Mutating a minibinder against Atopomonas HslJ

The target is heat shock protein HslJ from Atopomonas.

Target sequence: MTFRPWLSLLITGALLAGCAQQPSAPSLAIGTEWKAESIDSLPLVDRSHLSFTLHEEGRAVGTAGCNRWFAPYTVEGDKLTLGPVGSTMMACSEALMEQEQRYLKALQGVTHWQLVNSDTLELKGSHTLRLVKAP

Starting binder sequence: SLREEMERLLEELRERVAEMSFDELADALREIARRAGIDDPRILRMLEELLEKQRKVWEAMEARGGSPGMARDMADFMADNVRYGFELNQ

Computed backbone of the complex, before any changes:
């Protein structure tokens, strides 16, 4: 009489590492260039290029019509803050210089971000910037 | 030419800035401006004011742990300001 013990191999569900997958919250993608369309709902100077891009290592960069700018940033959920903003110091038309000052001031006052849709970003705080993905 | 030497020195600075303190960066930029022949006192004063502004940005960067990318961004922005000073000095 040879008894083979029935070893019920209970395969535990420990292999289901994907069971807790939830759709990720929307995030502000690194490397996506955004082009400003308005500052506080006001139109921009024709053919001006105001931009915003988040890069690795906590750096944000862009253009402000006349000059380039950069700043350190922090993102936590829907919160966004910029540190001190550095820029180049070229001179352009009075209209571009006035707009640049408004844009950089708005950036310095940002506290939150919101994707209105996949192609439209709002940066909100003391002012509101509305931006679209660059082509 | 002075332009060619300036551009070489600015590129060399960019390559080593991640290992520099701000004082070393500022001193390197002053030397590059001197070697580029920038001697107008108004332009030199403008560059010094830009350095003081950039120190604040550097300190904020360092407070966040710093990064090689942020150091290179600062070097690139200051290089453009030296280039602009060079063009104004012509």
């Amino acid at each position: 009489m040879t008894f083979r013990p029935w070893l019920s191999l209970l395969i535990t569900g420990a292999l289901l590492a994907g069971c807790a997958q939830q759709p990720s919250a929307p995030s502000l993608a690194i490397g996506t260039e955004w082009k400003a369309e308005s500052i506080d709902s006001l139109p921009l100077v024709d053919r001006s290029h105001l931009s915003f891009t988040l890069h690795e290592e906590g750096r944000a960069v862009g253009t402000a019509g006349c000059n380039r700018w950069f700043a350190p940033y922090t993102v936590e959920g829907d919160k966004l803050t910029l540190g001190p903003v550095g820029s180049t110091m070229m001179a352009c038309s009075e209209a571009l210089m006035e707009q640049e000052q408004r844009y950089l001031k708005a950036l310095q006052g940002v506290t939150h971000w919101q994707l209105v849709n996949s192609d439209t970003l709002e940066l909100k705080g003391s002012h509101t910037l509305r931006l679209v993905k660059a082509p | 030419s002075l332009r060619e030497e300036m551009e070489r020195l600015l590129e060399e600075l960019r390559e080593r800035v991640a290992e520099m303190s701000f004082d070393e960066l500022a001193d390197a930029l002053r030397e590059i401006a001197r070697r580029a022949g920038i001697d107008d006192p108004r332009i030199l004063r403008m560059l010094e004011e830009l350095l003081e502004k950039q120190r604040k940005v550097w300190e904020a960067m360092e407070a966040r742990g710093g990064s090689p990318g942020m150091a290179r961004d600062m070097a690139d922005f200051m290089a453009d300001n030296v280039r602009y000073g060079f063009e104004l000095n012509q």

All structures and outcomes here are computed predictions, unverified by measurement.

The first mutant is M70->L, on helix 4 of the binder, where the methionine rests against target R59, F70 and P72. Predicted affinity following the mutation turns out much higher, and this mutant becomes the incumbent, the design on which further mutations are made. The leucine keeps target R59 and P72. Elsewhere, binder Q54 gains a hydrogen bond to the backbone of target S87, and binder Y84 loses contact with target M89. A shorter, less flexible hydrophobic side chain may let the binder settle better against the target's strands.

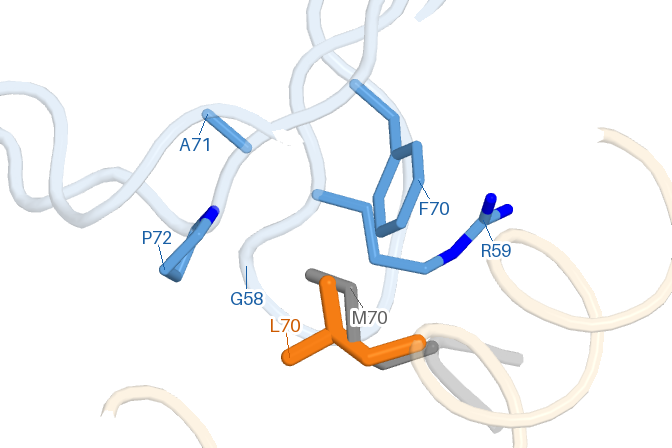
Binder M70->L with target G58, R59, F70, A71 and P72, showing the old side chain in gray, the new one in orange and target residues in blue. Only one of the repeated predictions is pictured each time, with dashes for its possible hydrogen bonds; the description keeps to bonds found in a majority of the models.

D80->T replaces a helix 4 aspartate that forms a salt bridge with target R68. Introduced into the incumbent, it is a large setback for predicted binding and is dropped. The threonine lies against target T88 and M90, and the salt bridge is gone. The new packing apparently cannot make up for the lost charge pair.

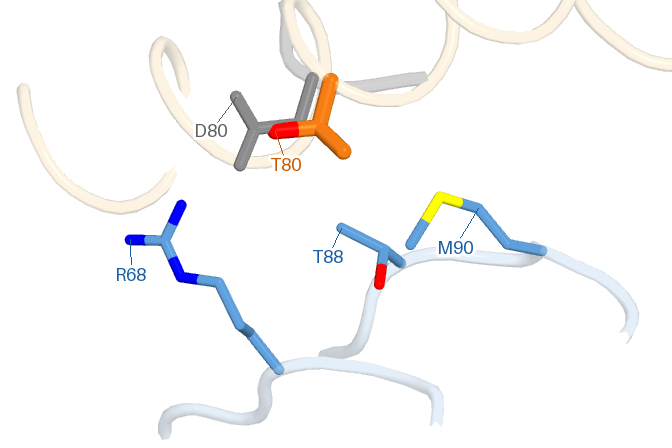
Binder D80->T with target R68, T88 and M90.

N81->E changes a helix 4 asparagine that contacts target T88 and M89 and hydrogen bonds to the M89 backbone. The mutant is predicted to bind far more loosely than the incumbent, so N81 stays. Glutamate retains the hydrogen bond and the M89 contact but loses T88. Its extra length and negative charge probably suit this close approach to the target loop less well than a small neutral amide does.

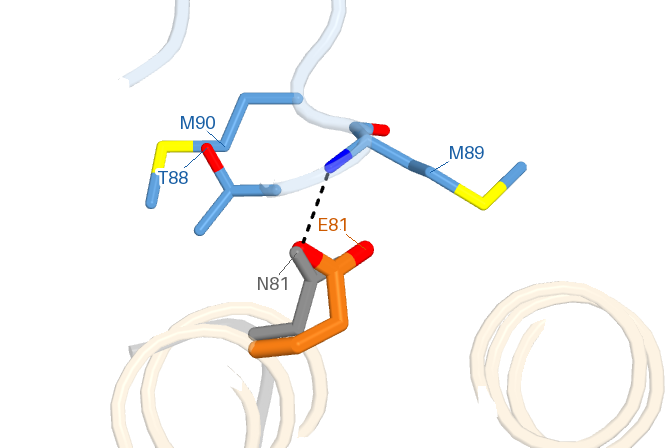
Binder N81->E beside target T88, M89 and M90.

R64->D reverses the charge of a helix 3 arginine that leans on target P72. The model reports severely impaired binding, and R64 is retained. The aspartate makes no lasting contact with the target, and binder N81 loses its packing with target M89. Arginine's long aliphatic stem likely supplies a surface for the proline ring that the short aspartate cannot.

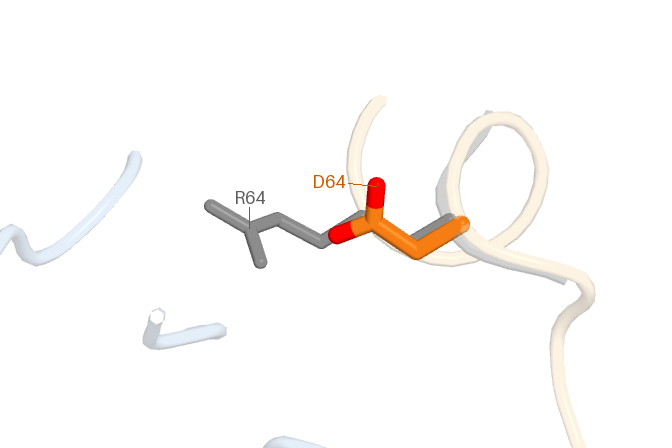
Binder R64->D, with the old binder laid onto the new pose and no target residue near enough to draw.

F77->E replaces a helix 4 ring that touches target R68, W69, F70, S87 and T88. Modelled with the target, this mutant appears to be a much weaker binder and is set aside. It cannot be placed reliably on the target, so its contacts are unknown. A plausible cause is the cost of burying a carboxylate in the middle of the interface, beside target F70.

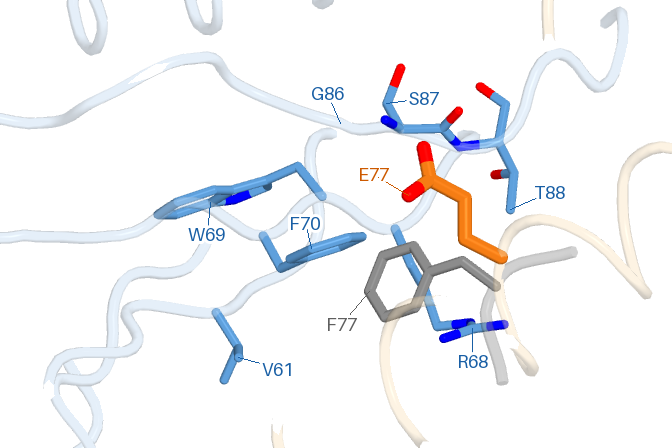
Binder F77->E among target V61, R68, W69, F70, G86, S87 and T88.

G69->L adds a side chain early in helix 4, where the glycine backbone hydrogen bonds to target E57. The change decreases the binder's computed affinity, and G69 stays. The leucine lies against target E57 and R59, but the backbone hydrogen bond disappears, and binder N81 loses its packing with target T88 and M89. The added bulk may shift the helix enough to disturb contacts several turns away.

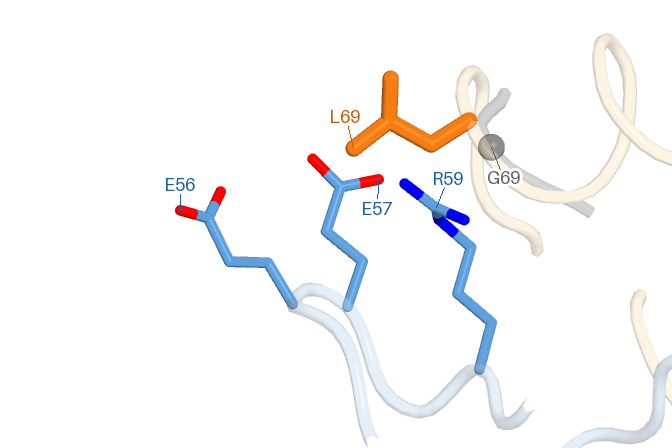
Binder G69->L with target E56, E57 and R59.

M74->Q alters a helix 4 methionine that sits against target F70. Predicted affinity after this mutation is lower, and the incumbent stands. Glutamine still touches target F70, so the contacts alone do not explain the drop. A polar amide is presumably a poorer partner for the aromatic ring than methionine's nonpolar thioether.

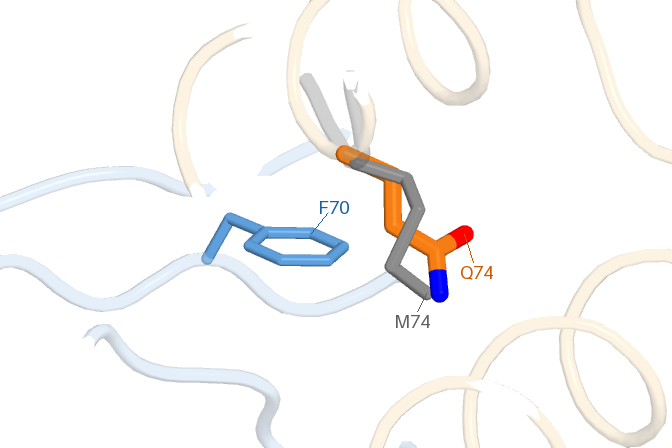
Binder M74->Q next to target F70.

F77->M puts a flexible hydrophobic chain in place of the binder ring that spans target R68, W69, F70, S87 and T88. In this binder it is a major setback for modelled binding and is not kept. Methionine contacts target F70, G86, S87 and T88. Binder Y84 regains target M89, but binder N81 loses its packing there, and binder Q54 loses its hydrogen bond to target S87. Hydrophobicity alone seems insufficient, and the shape of this side chain may unsettle its neighbours' hold on the target loop.

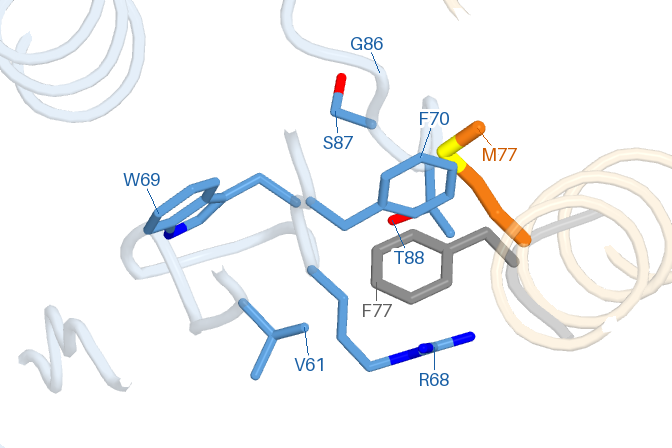
Binder F77->M among target V61, R68, W69, F70, G86, S87 and T88.

M61->E changes a helix 3 methionine that nestles against target F70 and P72. The mutant is expected to be a far looser binder than the incumbent, which keeps M61. The model finds no trustworthy arrangement for the complex. The phenylalanine and proline form a nonpolar patch, which probably offers a charged group nothing in exchange for the water it must shed.

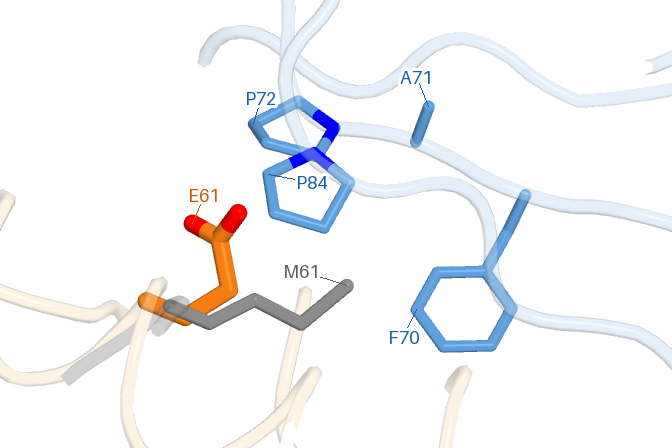
Binder M61->E with target F70, A71, P72 and P84.

D73->N neutralizes a helix 4 aspartate that contacts target R59 and F70 and forms a salt bridge with that arginine. The calculation gives greatly impaired binding, and D73 remains. The mutant's placement is too uncertain for contacts to be read. Because asparagine is nearly the same size and shape as aspartate, the result points to the negative charge facing target R59 as the important feature.

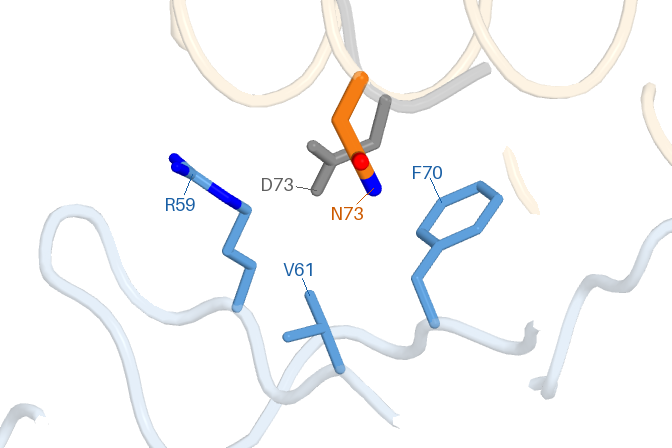
Binder D73->N with target R59, V61 and F70.

Y84->M replaces a tyrosine late in helix 4 that rests on target M90 and hydrogen bonds to the backbone of target A91. In the modelled complex the mutant looks like a much weaker binder, and it is discarded. Methionine touches target M89 and M90 but makes no bond to A91. Binder Q54 also loses its bond to target S87, and binder N81 its contact with target T88. Tyrosine's combination of a broad ring and a hydroxyl likely helps to pin down this end of the interface.

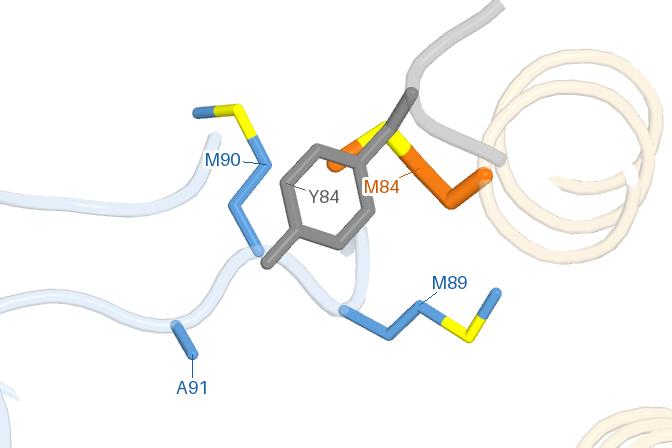
Binder Y84->M beside target M89, M90 and A91.

M46->Q changes a helix 3 methionine that only grazes target M89. The substitution reduces predicted affinity, so M46 stays. Glutamine has no persistent contact with the target, and so small a difference hardly accounts for the result. The methionine may contribute to the binder's own packing or to the nonpolar surroundings of target M89.

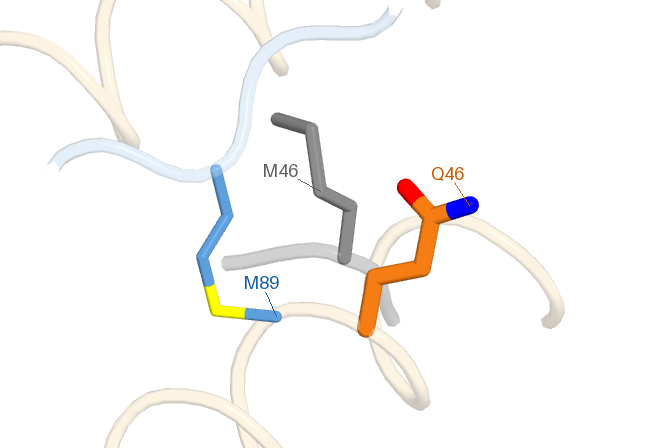
Binder M46->Q with target M89.

L70->W places a large aromatic ring where the incumbent's leucine meets target R59 and P72. Computed affinity comes out much lower, and L70 is kept. Tryptophan touches only target R59, and binder F77 and N81 both lose target T88, although binder Y84 picks up target M89. Taken with the original methionine, this suggests a space that suits a compact hydrophobic residue, with larger ones changing how helix 4 sits.

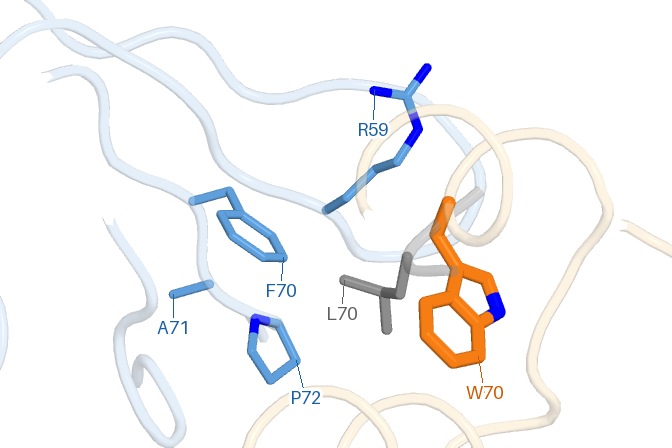
Binder L70->W with target R59, F70, A71 and P72.

M61->K introduces a positive charge at the helix 3 position that covers target F70 and P72. Placed in the incumbent, it is a heavy setback for predicted binding and is not carried forward. Lysine finds no stable contact with the target, and the bond from binder Q54 to target S87 is lost. Both signs of charge fare badly here, which supports the inference that this patch needs a nonpolar partner.

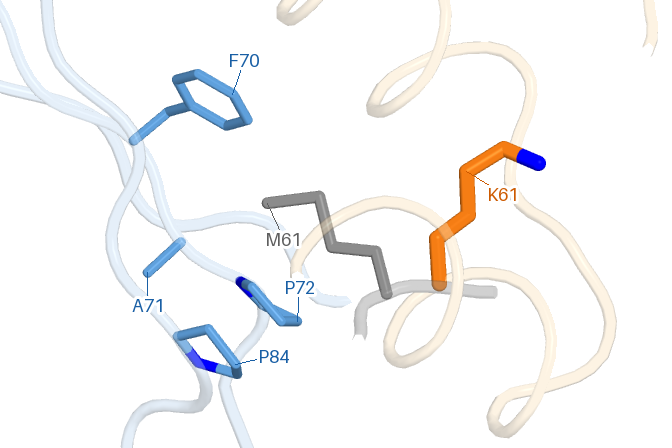
Binder M61->K with target F70, A71, P72 and P84.

Q54->H exchanges the helix 3 glutamine that hydrogen bonds to the backbone of target S87. The mutant is predicted to bind more tightly than the incumbent and takes its place, carrying both L70 and H54. Histidine makes the same backbone bond, so the contacts show no clear reason for the gain. Its ring has fewer ways to move than glutamine's chain and may present the bonding group more steadily.

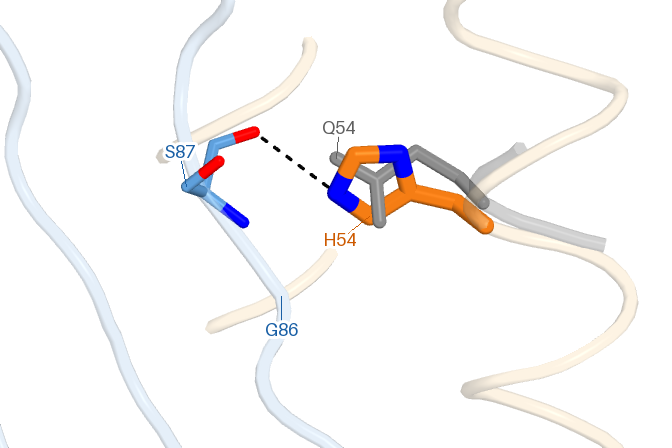
Binder Q54->H beside target G86 and S87.

D80->Y, made on this new incumbent, puts an aromatic residue in place of the aspartate paired with target R68. The model returns strongly impaired binding, and D80 stays. Like threonine, tyrosine lies against target T88 and M90 and forms no salt bridge. Two neutral side chains of very different size give the same result, so the missing charge is the likely cause.

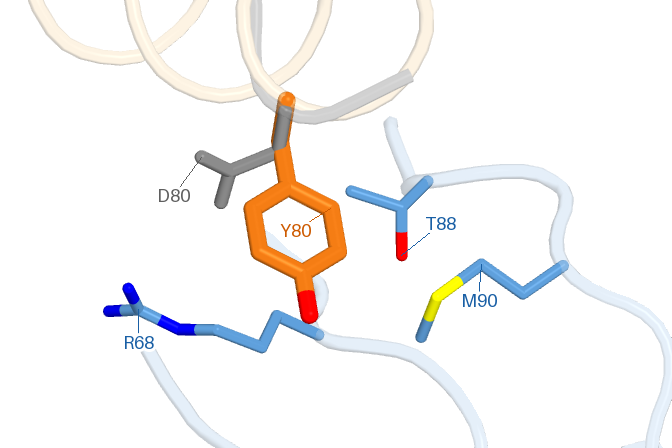
Binder D80->Y with target R68, T88 and M90.

F77->V puts a small branched side chain in place of the binder ring that contacts target R68, W69, F70, S87 and T88. Modelled in complex with the target, the mutant appears to be a stronger binder, and it becomes the incumbent. Valine keeps target F70, S87 and T88, and binder H54 gains a contact with target G86. The ring's contacts with target R68 and W69 therefore seem dispensable, and their loss alone cannot explain the methionine result. A compact, rigid, nonpolar residue may let the target loop fit more closely than the longer methionine or charged glutamate does.

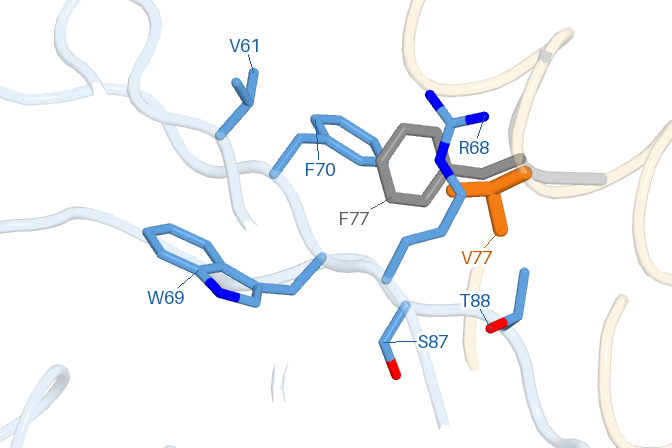
Binder F77->V among target V61, R68, W69, F70, S87 and T88.

The best design overall combines M70->L, Q54->H and F77->V. It is predicted to bind far better than the starting binder, and its interface is modelled with confidence.

Final binder sequence: SLREEMERLLEELRERVAEMSFDELADALREIARRAGIDDPRILRMLEELLEKHRKVWEAMEARGGSPGLARDMADVMADNVRYGFELNQ

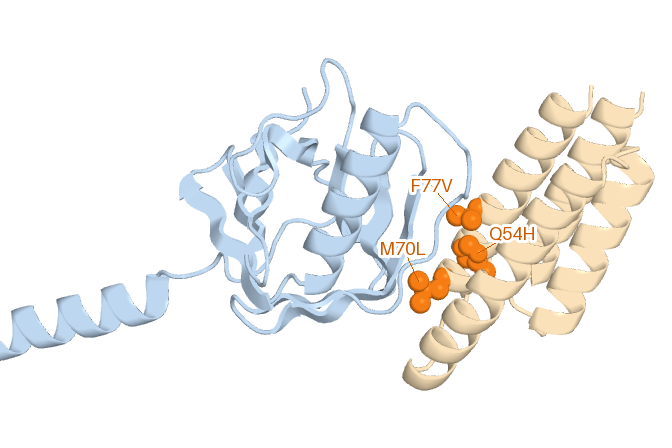
The whole final complex, with the target in pale blue, the binder in pale orange and the side chains that differ from the start as orange spheres.

The predictions favor a binder whose helices 3 and 4 lay a nonpolar surface over target F70, P72 and P84. On the binder, this means methionine at 61 and 74, leucine in preference to methionine or tryptophan at 70, and valine in preference to phenylalanine or methionine at 77. Fit appears to matter more than bulk. Beside this core, the predictions favor acidic residues at binder 73 and 80 to pair with target R59 and R68, the long side chain of binder R64 against target P72, and glycine at binder 69, where the backbone meets target E57.

Along the target loop from G86 to A91, the predictions favor neutral side chains that hydrogen bond to the backbone: binder H54 to target S87, binder N81 to target M89 and binder Y84 to target A91. The changes to avoid in the binder are charge at 61, glutamate at 77 or 81, aspartate at 64, a polar amide in place of methionine at 46 or 74, added bulk at 69 or 70, and any trade of a salt bridge or backbone hydrogen bond for packing alone.